The target is a bacterial type-4 uracil-DNA glycosylase, a repair enzyme that removes uracil from DNA. The site is a patch of helices and loops where charged side chains of both signs mix with nonpolar ones, and the binder is a 119-residue nanobody. All structures and binding effects here are computed, not measured.

Target sequence: MLDAKVYSEFKTALAESNCTNCALSSSRRHIVVDRGSVDAKVLMIGEAPGENEDIQAKAFVGRAGQLLDEMMRGLGFDTNRESLIANVVKCRPPENRSPKQEEVDACLPFLKKQIALLKPKVILLLGAVALKHVIKDRGQFSMEKEVGQFFEHPDFPDVKFMVLYHPAFILRDPRKKPVMEEHLKRFKDYWDKNRSF

Starting nanobody: EVQLVESGGGLVQPGGSLRLSCAASGFDFDGFRMSWVRQAPGKGLEWVATIDVDEGFTDYVDSVKGRFTISRDNAKKSLYLQMNSLRAEDTAVYYCAKYDLDGGGFDSRGQGTLVTVSS

Backbone model:
Amino acid sequence: MLDAKVYSEFKTALAESNCTNCALSSSRRHIVVDRGSVDAKVLMIGEAPGENEDIQAKAFVGRAGQLLDEMMRGLGFDTNRESLIANVVKCRPPENRSPKQEEVDACLPFLKKQIALLKPKVILLLGAVALKHVIKDRGQFSMEKEVGQFFEHPDFPDVKFMVLYHPAFILRDPRKKPVMEEHLKRFKDYWDKNRSF
Amino acid sequence: EVQLVESGGGLVQPGGSLRLSCAASGFDFDGFRMSWVRQAPGKGLEWVATIDVDEGFTDYVDSVKGRFTISRDNAKKSLYLQMNSLRAEDTAVYYCAKYDLDGGGFDSRGQGTLVTVSS
């Protein structure tokens, strides 16, 4: 898996591996590697598969994923053709709890391999868990101050990051939807101007 | 079975303070985001504050920022809301809610605790 040189080989090997690197192997139905286009240069990173993702073996296909797709489609961005979507962990936690640190640590090498093979130009971090585990040296932070701002990190040269609210939070507090739409528009404007990279 | 028991409500004068508590049982409290929601008389539910699985991430509705503080104690399986500089518009029944990524949130809440802010 980690020695794969091509993303499709990595994806097939992981999906068929029956991975047992963490305790989530005992409760998952499927390993959920991603959704979208392997040729895309926009990568979205969420937290963990939910029930619908676990059943369908595809990232972000539940209600949160459908809301994300709807908001992006309203901006003229097709998440299936113009991005790849993955989670920090590839297996559904029991009862949809947040993944534990040891589960993330065991699964994180797969996410790092995805980034290395995809070579994205933009990474959208969906929620605080994605930010925390992808950008480990950030220390304490406030989502209110972090969301919607582009930043760079020396561990990921040539990548622009943006932190967004996770779409599941928008389902629970729809008053935040205009804020997330503004941030997504900021991403889309940047991407339209720069996607010739 | 998920159980959430709110307490600490009462009658308080404007400008006063209250501390709400929520005792949780029947689920892995440490693994879930928790929220406070409230319902004013004759109104729908309003989200007030959310805390992540640790105290590193909190978020508040604009009307309570700087006045309310959400916190949790995972060892005690407890959620808290410190409410300072209370106003009449904070009068509501306050509920503790379990939040998950499948859109759960308000589906798991207790019976609530009444906060009345009145002269």
């Amino acid at each position: 898996m980690l020695d794969a040189k091509v993303y499709s080989e990595f994806k097939t090997a992981l999906a068929e591996s029956n991975c047992t690197n963490c305790a989530l192997s005992s409760s998952r139905r499927h390993i959920v590697v991603d959704r979208g286009s392997v040729d895309a240069k926009v990568l979205m990173i969420g937290e963990a598969p939910g029930e619908n993702e676990d059943i369908q073996a595809k990232a972000f296909v539940g209600r949160a994923g459908q809301l994300l797709d709807e908001m992006m489609r309203g901006l003229g961005f097709d998440t299936n053709r113009e991005s790849l979507i993955a989670n920090v962990v590839k297996c559904r936690p029991p009862e949809n709890r947040s993944p534990k640190q040891e589960e993330v640590d065991a699964c994180l090498p797969f996410l790092k391999k995805q980034i290395a093979l995809l070579k994205p130009k933009v990474i959208l971090l969906l929620g605080a868990v994605a930010l925390k585990h992808v950008i480990k040296d950030r220390g304490q932070f406030s989502m209110e101050k972090e969301v919607g701002q582009f930043f760079e990190h020396p561990d990921f040269p040539d990548v622009k990051f943006m932190v967004l609210y996770h779409p599941a939070f928008i389902l629970r507090d729809p008053r935040k939807k205009p804020v997330m739409e503004e941030h997504l528009k900021r991403f889309k404007d940047y991407w339209d101007k720069n996607r010739s990279f | 079975e998920v159980q959430l028991v709110e307490s600490g409500g009462g009658l308080v004068q404007p400008g006063g303070s209250l501390r709400l508590s929520c005792a949780a049982s029947g689920f892995d409290f440490d693994g879930f985001r928790m929220s406070w929601v409230r319902q004013a008389p004759g109104k729908g539910l309003e989200w007030v504050a959310t805390i992540d699985v640790d105290e590193g991430f909190t978020d508040y509705v604009d009307s309570v920022k700087g006045r309310f503080t959400i916190s949790r104690d995972n060892a005690k399986k407890s959620l808290y809301l410190q409410m300072n500089s209370l106003r009449a518009e904070d009068t509501a029944v306050y509920y503790c809610a379990k939040y998950d990524l499948d859109g759960g949130g308000f589906d798991s809440r207790g019976q609530g605790t009444l906060v009345t802010v009145s002269s």

Numbering runs sequentially along each chain, not by an antibody scheme. Each design makes one substitution in the parent, the best nanobody so far.

We begin with R33Y in CDR1, where the arginine forms a salt bridge with target E47 and a hydrogen bond to target S98. This variant is predicted to bind worse than the parent. It has no reliable docked position, so there are no new contacts to inspect. A rigid, uncharged ring may fit poorly where a flexible cation sat.

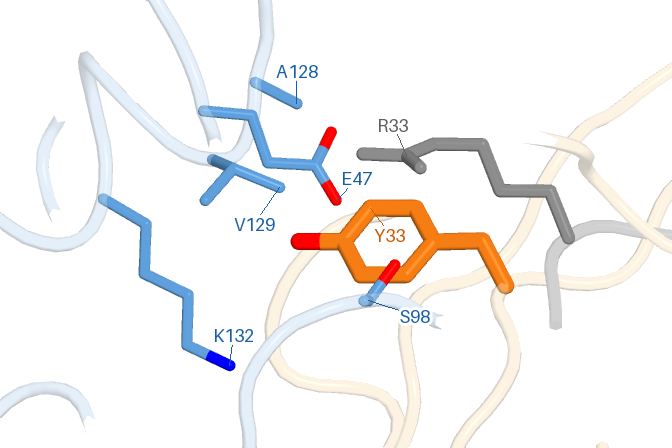
R33Y near target E47, S98 and K132, with the old side chain gray, the new one orange and target residues blue. Here and below, any dashes link polar atoms that lie close in one sampled model; the description keeps to bonds found in a majority of the models.

L101F enlarges a CDR3 leucine that rests against target E47. Given this substitution, the nanobody is expected to bind much as before, so the parent stays. The phenylalanine also lies against E47, while binder D59 loses both a salt bridge to target K176 and an unfavorable approach to target E144. The ring seems to be accommodated without adding anything.

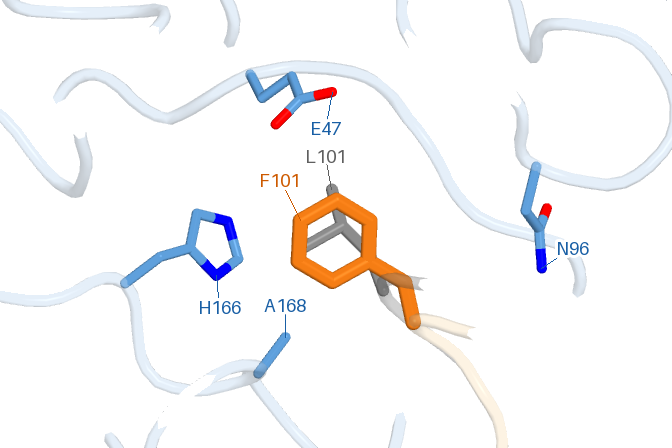
L101F with target E47, N96, H166 and A168.

R33G removes the arginine side chain that bonds to target E47 and S98. Afterward the nanobody is predicted to hold on about as tightly as the parent, which is retained. Glycine makes no lasting contact, but CDR3 adjusts: binder D100 replaces D102 as hydrogen-bond partner to target N96, and binder L101 reaches target P93. These shifts may offset the lost salt bridge.

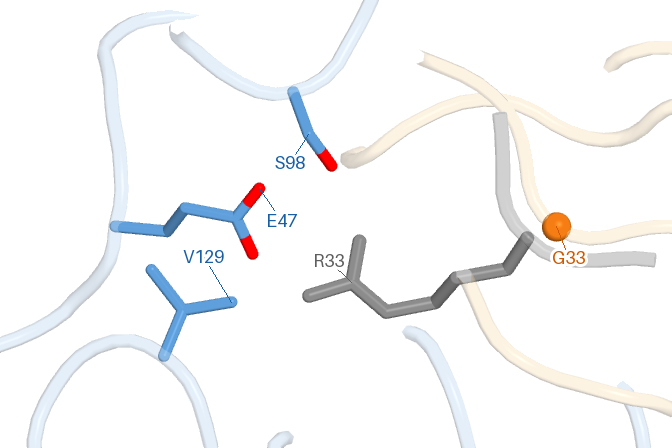
R33G with target E47, S98 and V129.

G56A adds a methyl group to a CDR2 glycine that only grazes target F141. Predicted binding is about the same, and the glycine stays. Alanine makes equally marginal contact, presumably burying too little surface to matter.

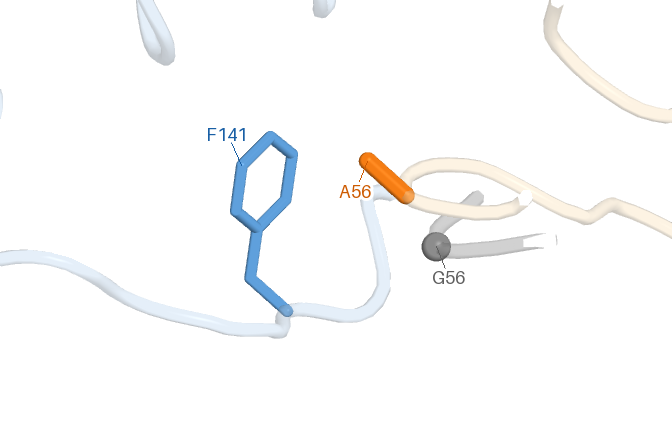
G56A beside target F141.

G103K puts a long, positive side chain on a CDR3 residue that just brushes target R63. With it, the nanobody is predicted to bind better, and this design becomes the parent. K103 makes a backbone hydrogen bond with R63. Elsewhere, target R172 gains a hydrogen bond from binder T50 and a salt bridge from binder D59, and binder D100 bonds to target N96. Replacing a flexible glycine may settle the loop and seat the whole interface better.

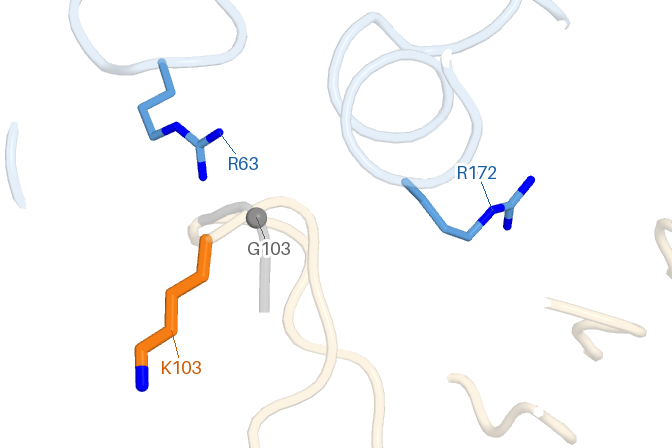
G103K with target R63 and R172.

D52V makes a CDR2 aspartate nonpolar where it lightly touches target A128 and V129. The modelled grip is looser than the parent's. Valine finds no stable contact, although binder F57 now meets target K132. Nonpolar neighbors evidently aren't enough; the aspartate may help shape CDR2 or complement positive charge nearby.

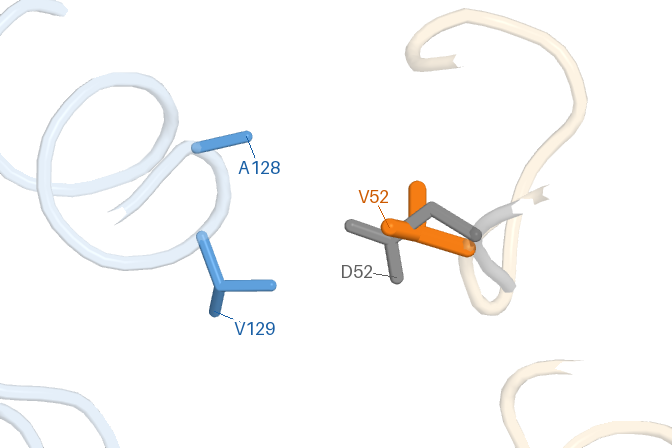
D52V with target A128 and V129.

R33M replaces the arginine that, in this parent, leans on target F169 as well as bonding to E47 and S98. The prediction is far worse binding, with no dependable placement on the target. Since glycine was tolerated earlier and tyrosine was not, lost charge alone is an unlikely explanation. My reading is that uncharged bulk crowds the target's E47 carboxylate without pairing with it, whereas glycine leaves room for water or rearrangement.

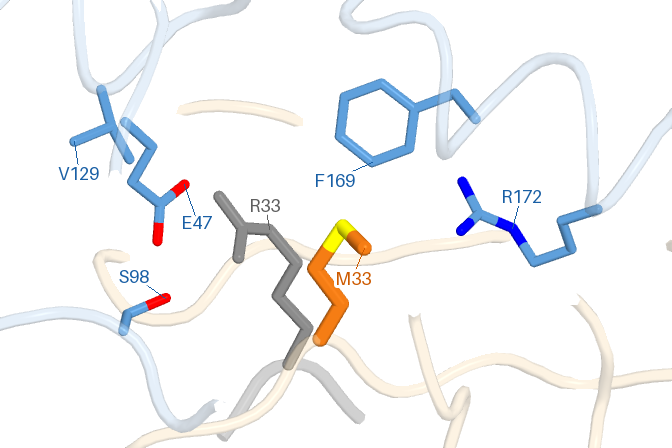
R33M with target E47, S98, F169 and R172.

G104T introduces a branched side chain at a CDR3 glycine that skims target A168, L171 and R172. This is expected to weaken binding. Threonine contacts target R63, but binder T50 and D59 let go of target R172, and binder Y99 loses its hydrogen bond to the target A168 backbone. Glycine probably allows a close approach that threonine disrupts.

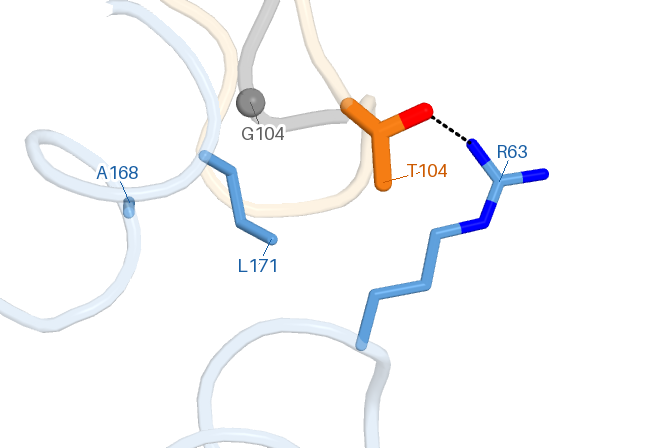
G104T with target R63, A168 and L171.

D28R reverses the charge of a CDR1 aspartate that is salt-bridged to target K100. Afterward the nanobody is predicted to hold on far more loosely, and no convincing complex emerges. Repulsion is the natural suspect, since the arginine would face target R97 and K100.

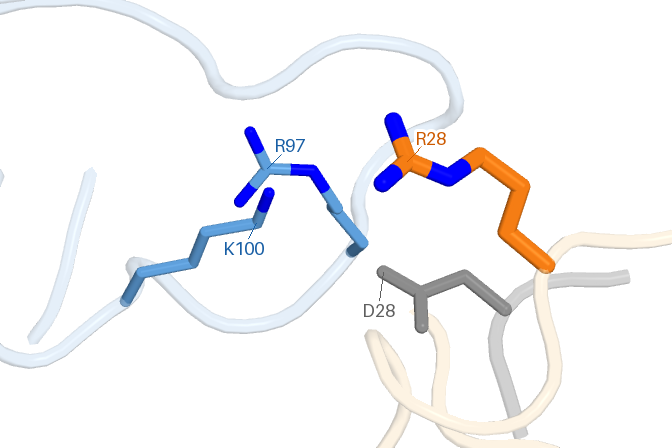
D28R with target R97 and K100.

K103Q swaps the lysine, with its backbone hydrogen bond to target R63, for a neutral amide. Computed binding comes out worse, so lysine stays. The backbone bond survives, and salt bridges even appear from binder D62 to target K176 and binder K98 to target E95. The contacts don't explain the loss, though the lysine's charge might ease the approach to acidic target E51.

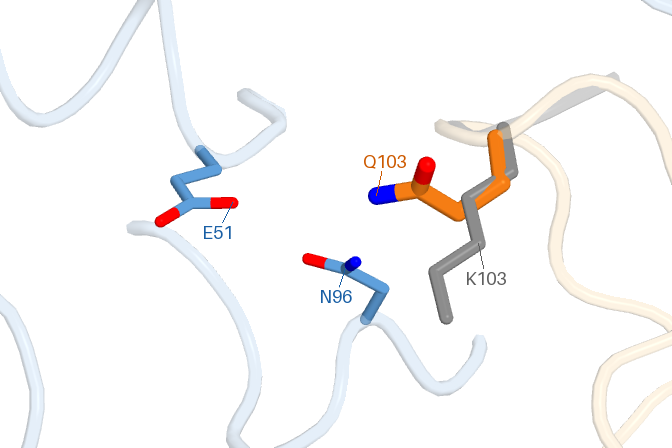
K103Q with target E51 and N96.

D100S shortens and neutralizes a CDR3 aspartate that sits against target N96 and hydrogen-bonds to it. With serine here, the nanobody is expected to bind far worse. The model cannot place it with confidence, which suggests that a small hydroxyl cannot stand in for the carboxylate.

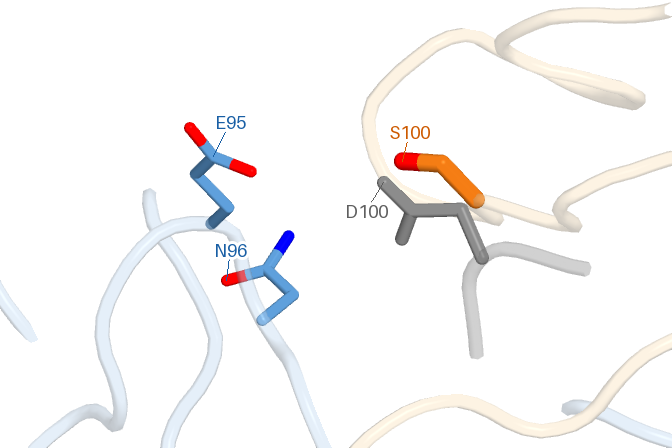
D100S with target E95 and N96.

D100T puts a hydroxyl and a methyl at that same contact with target N96. The predicted hold is far looser than the parent's, again without a trustworthy complex. Extra bulk offers no rescue, so the aspartate's charge or geometry probably matters, either for N96 or for the shape of CDR3.

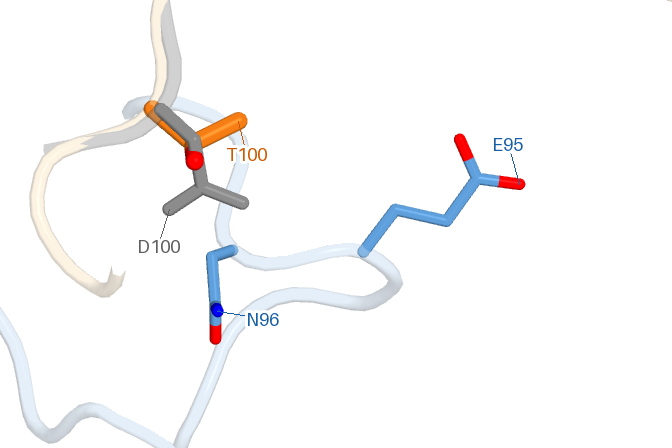
D100T with target E95 and N96.

F57I trades a CDR2 ring lying against target A128 and M143 for a smaller, branched side chain. This variant is predicted to bind better and becomes the parent, carrying G103K with it. Isoleucine keeps the A128 contact and meets target F141 in place of M143. Both side chains are hydrophobic, so the gain likely reflects a better fit to this nonpolar patch.

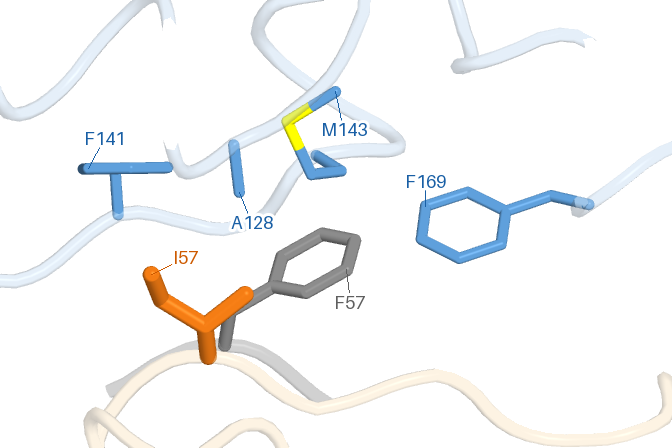
F57I with target A128, F141, M143 and F169.

Y99F removes the hydroxyl from a CDR3 tyrosine that hydrogen-bonds to the target A168 backbone and rests on target F169 and R172. The nanobody is expected to bind better for it, and this substitution is carried forward too. The ring keeps its neighbors and now nestles against A168. Perhaps the hydrogen bond never repaid the cost of stripping water from the hydroxyl.

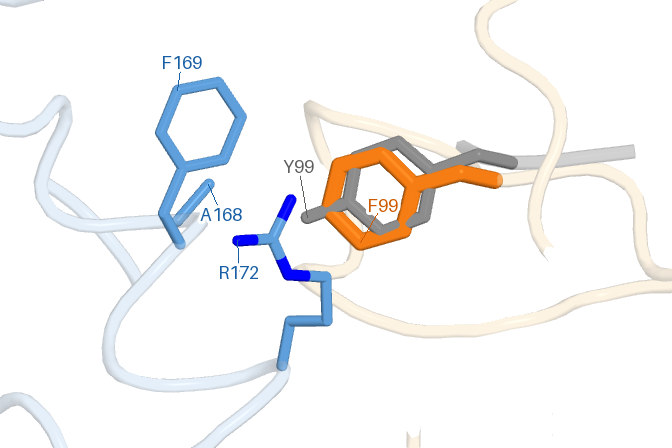
Y99F with target A168, F169 and R172.

D28E lengthens the CDR1 acid, which in this parent only just reaches target R97 and K100. The modelled hold is about as tight as before, so the parent stands. Glutamate forms salt bridges with both residues, but competition from water and the cost of ordering a longer side chain may cancel the benefit.

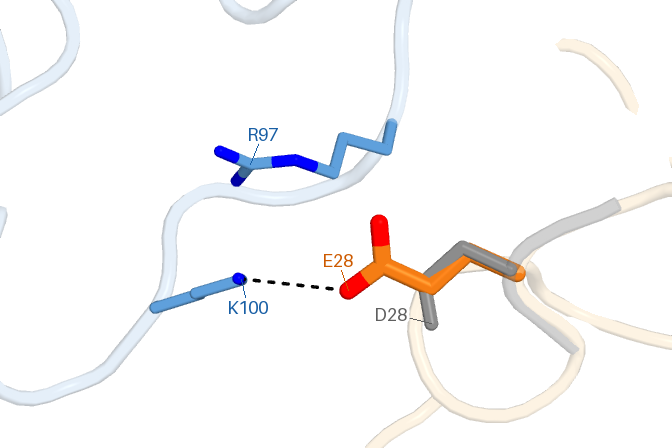
D28E with target R97 and K100.

D52N converts the CDR2 aspartate, now in glancing contact with target V129, into its neutral amide. Predicted binding is far worse. Asparagine only brushes target A128 and V129, and binder D59 loses its salt bridge to target K176, which seems little for so large an effect. Taken with the valine result, it suggests that the negative charge matters here despite scant direct contact.

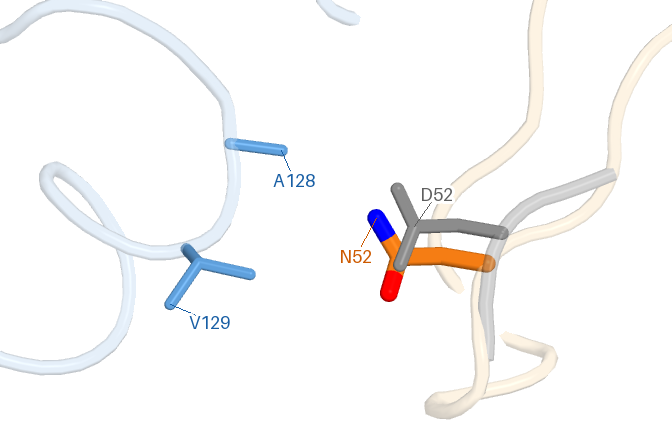
D52N with target A128 and V129.

The best design overall combines F57I, Y99F and G103K. It is predicted to bind far better than the starting nanobody, with a confidently modelled interface.

Final nanobody: EVQLVESGGGLVQPGGSLRLSCAASGFDFDGFRMSWVRQAPGKGLEWVATIDVDEGITDYVDSVKGRFTISRDNAKKSLYLQMNSLRAEDTAVYYCAKFDLDKGGFDSRGQGTLVTVSS

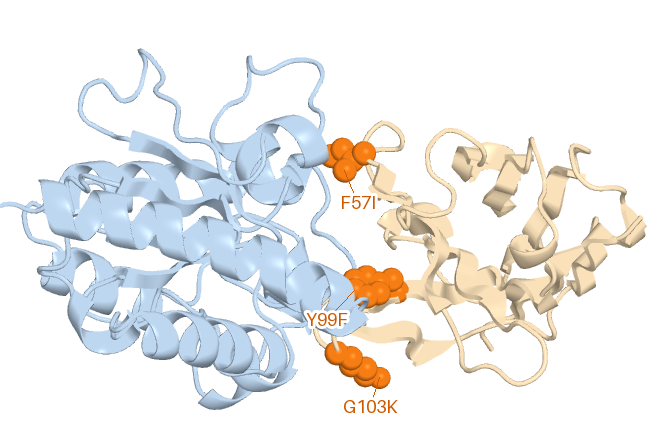
The final complex, with the target pale blue, the nanobody pale orange and the side chains from F57I, Y99F and G103K as orange spheres.

For this target, the predictions favor well-fitted nonpolar contacts surrounded by complementary charges. On the binder, that means isoleucine at 57 against target A128, phenylalanine at 99 against target A168, F169 and R172, and leucine or phenylalanine at 101. CDR3 does best with aspartate at 100 for target N96, lysine at 103 near target R63, and glycine at 104 beside target R172, which binder T50 and D59 also engage. Salt bridges from binder E46, D54 and K65 to target R175, K132 and E144, respectively, extend the modelled interface, though none of those positions was varied.

The predictions also favor aspartate at binder position 52, either acid at 28, and arginine at 33 facing target E47, with glycine tolerated there. They argue against uncharged bulk at 33, positive charge at 28, a branched side chain at 104, and neutral replacements for D52, D100 or K103.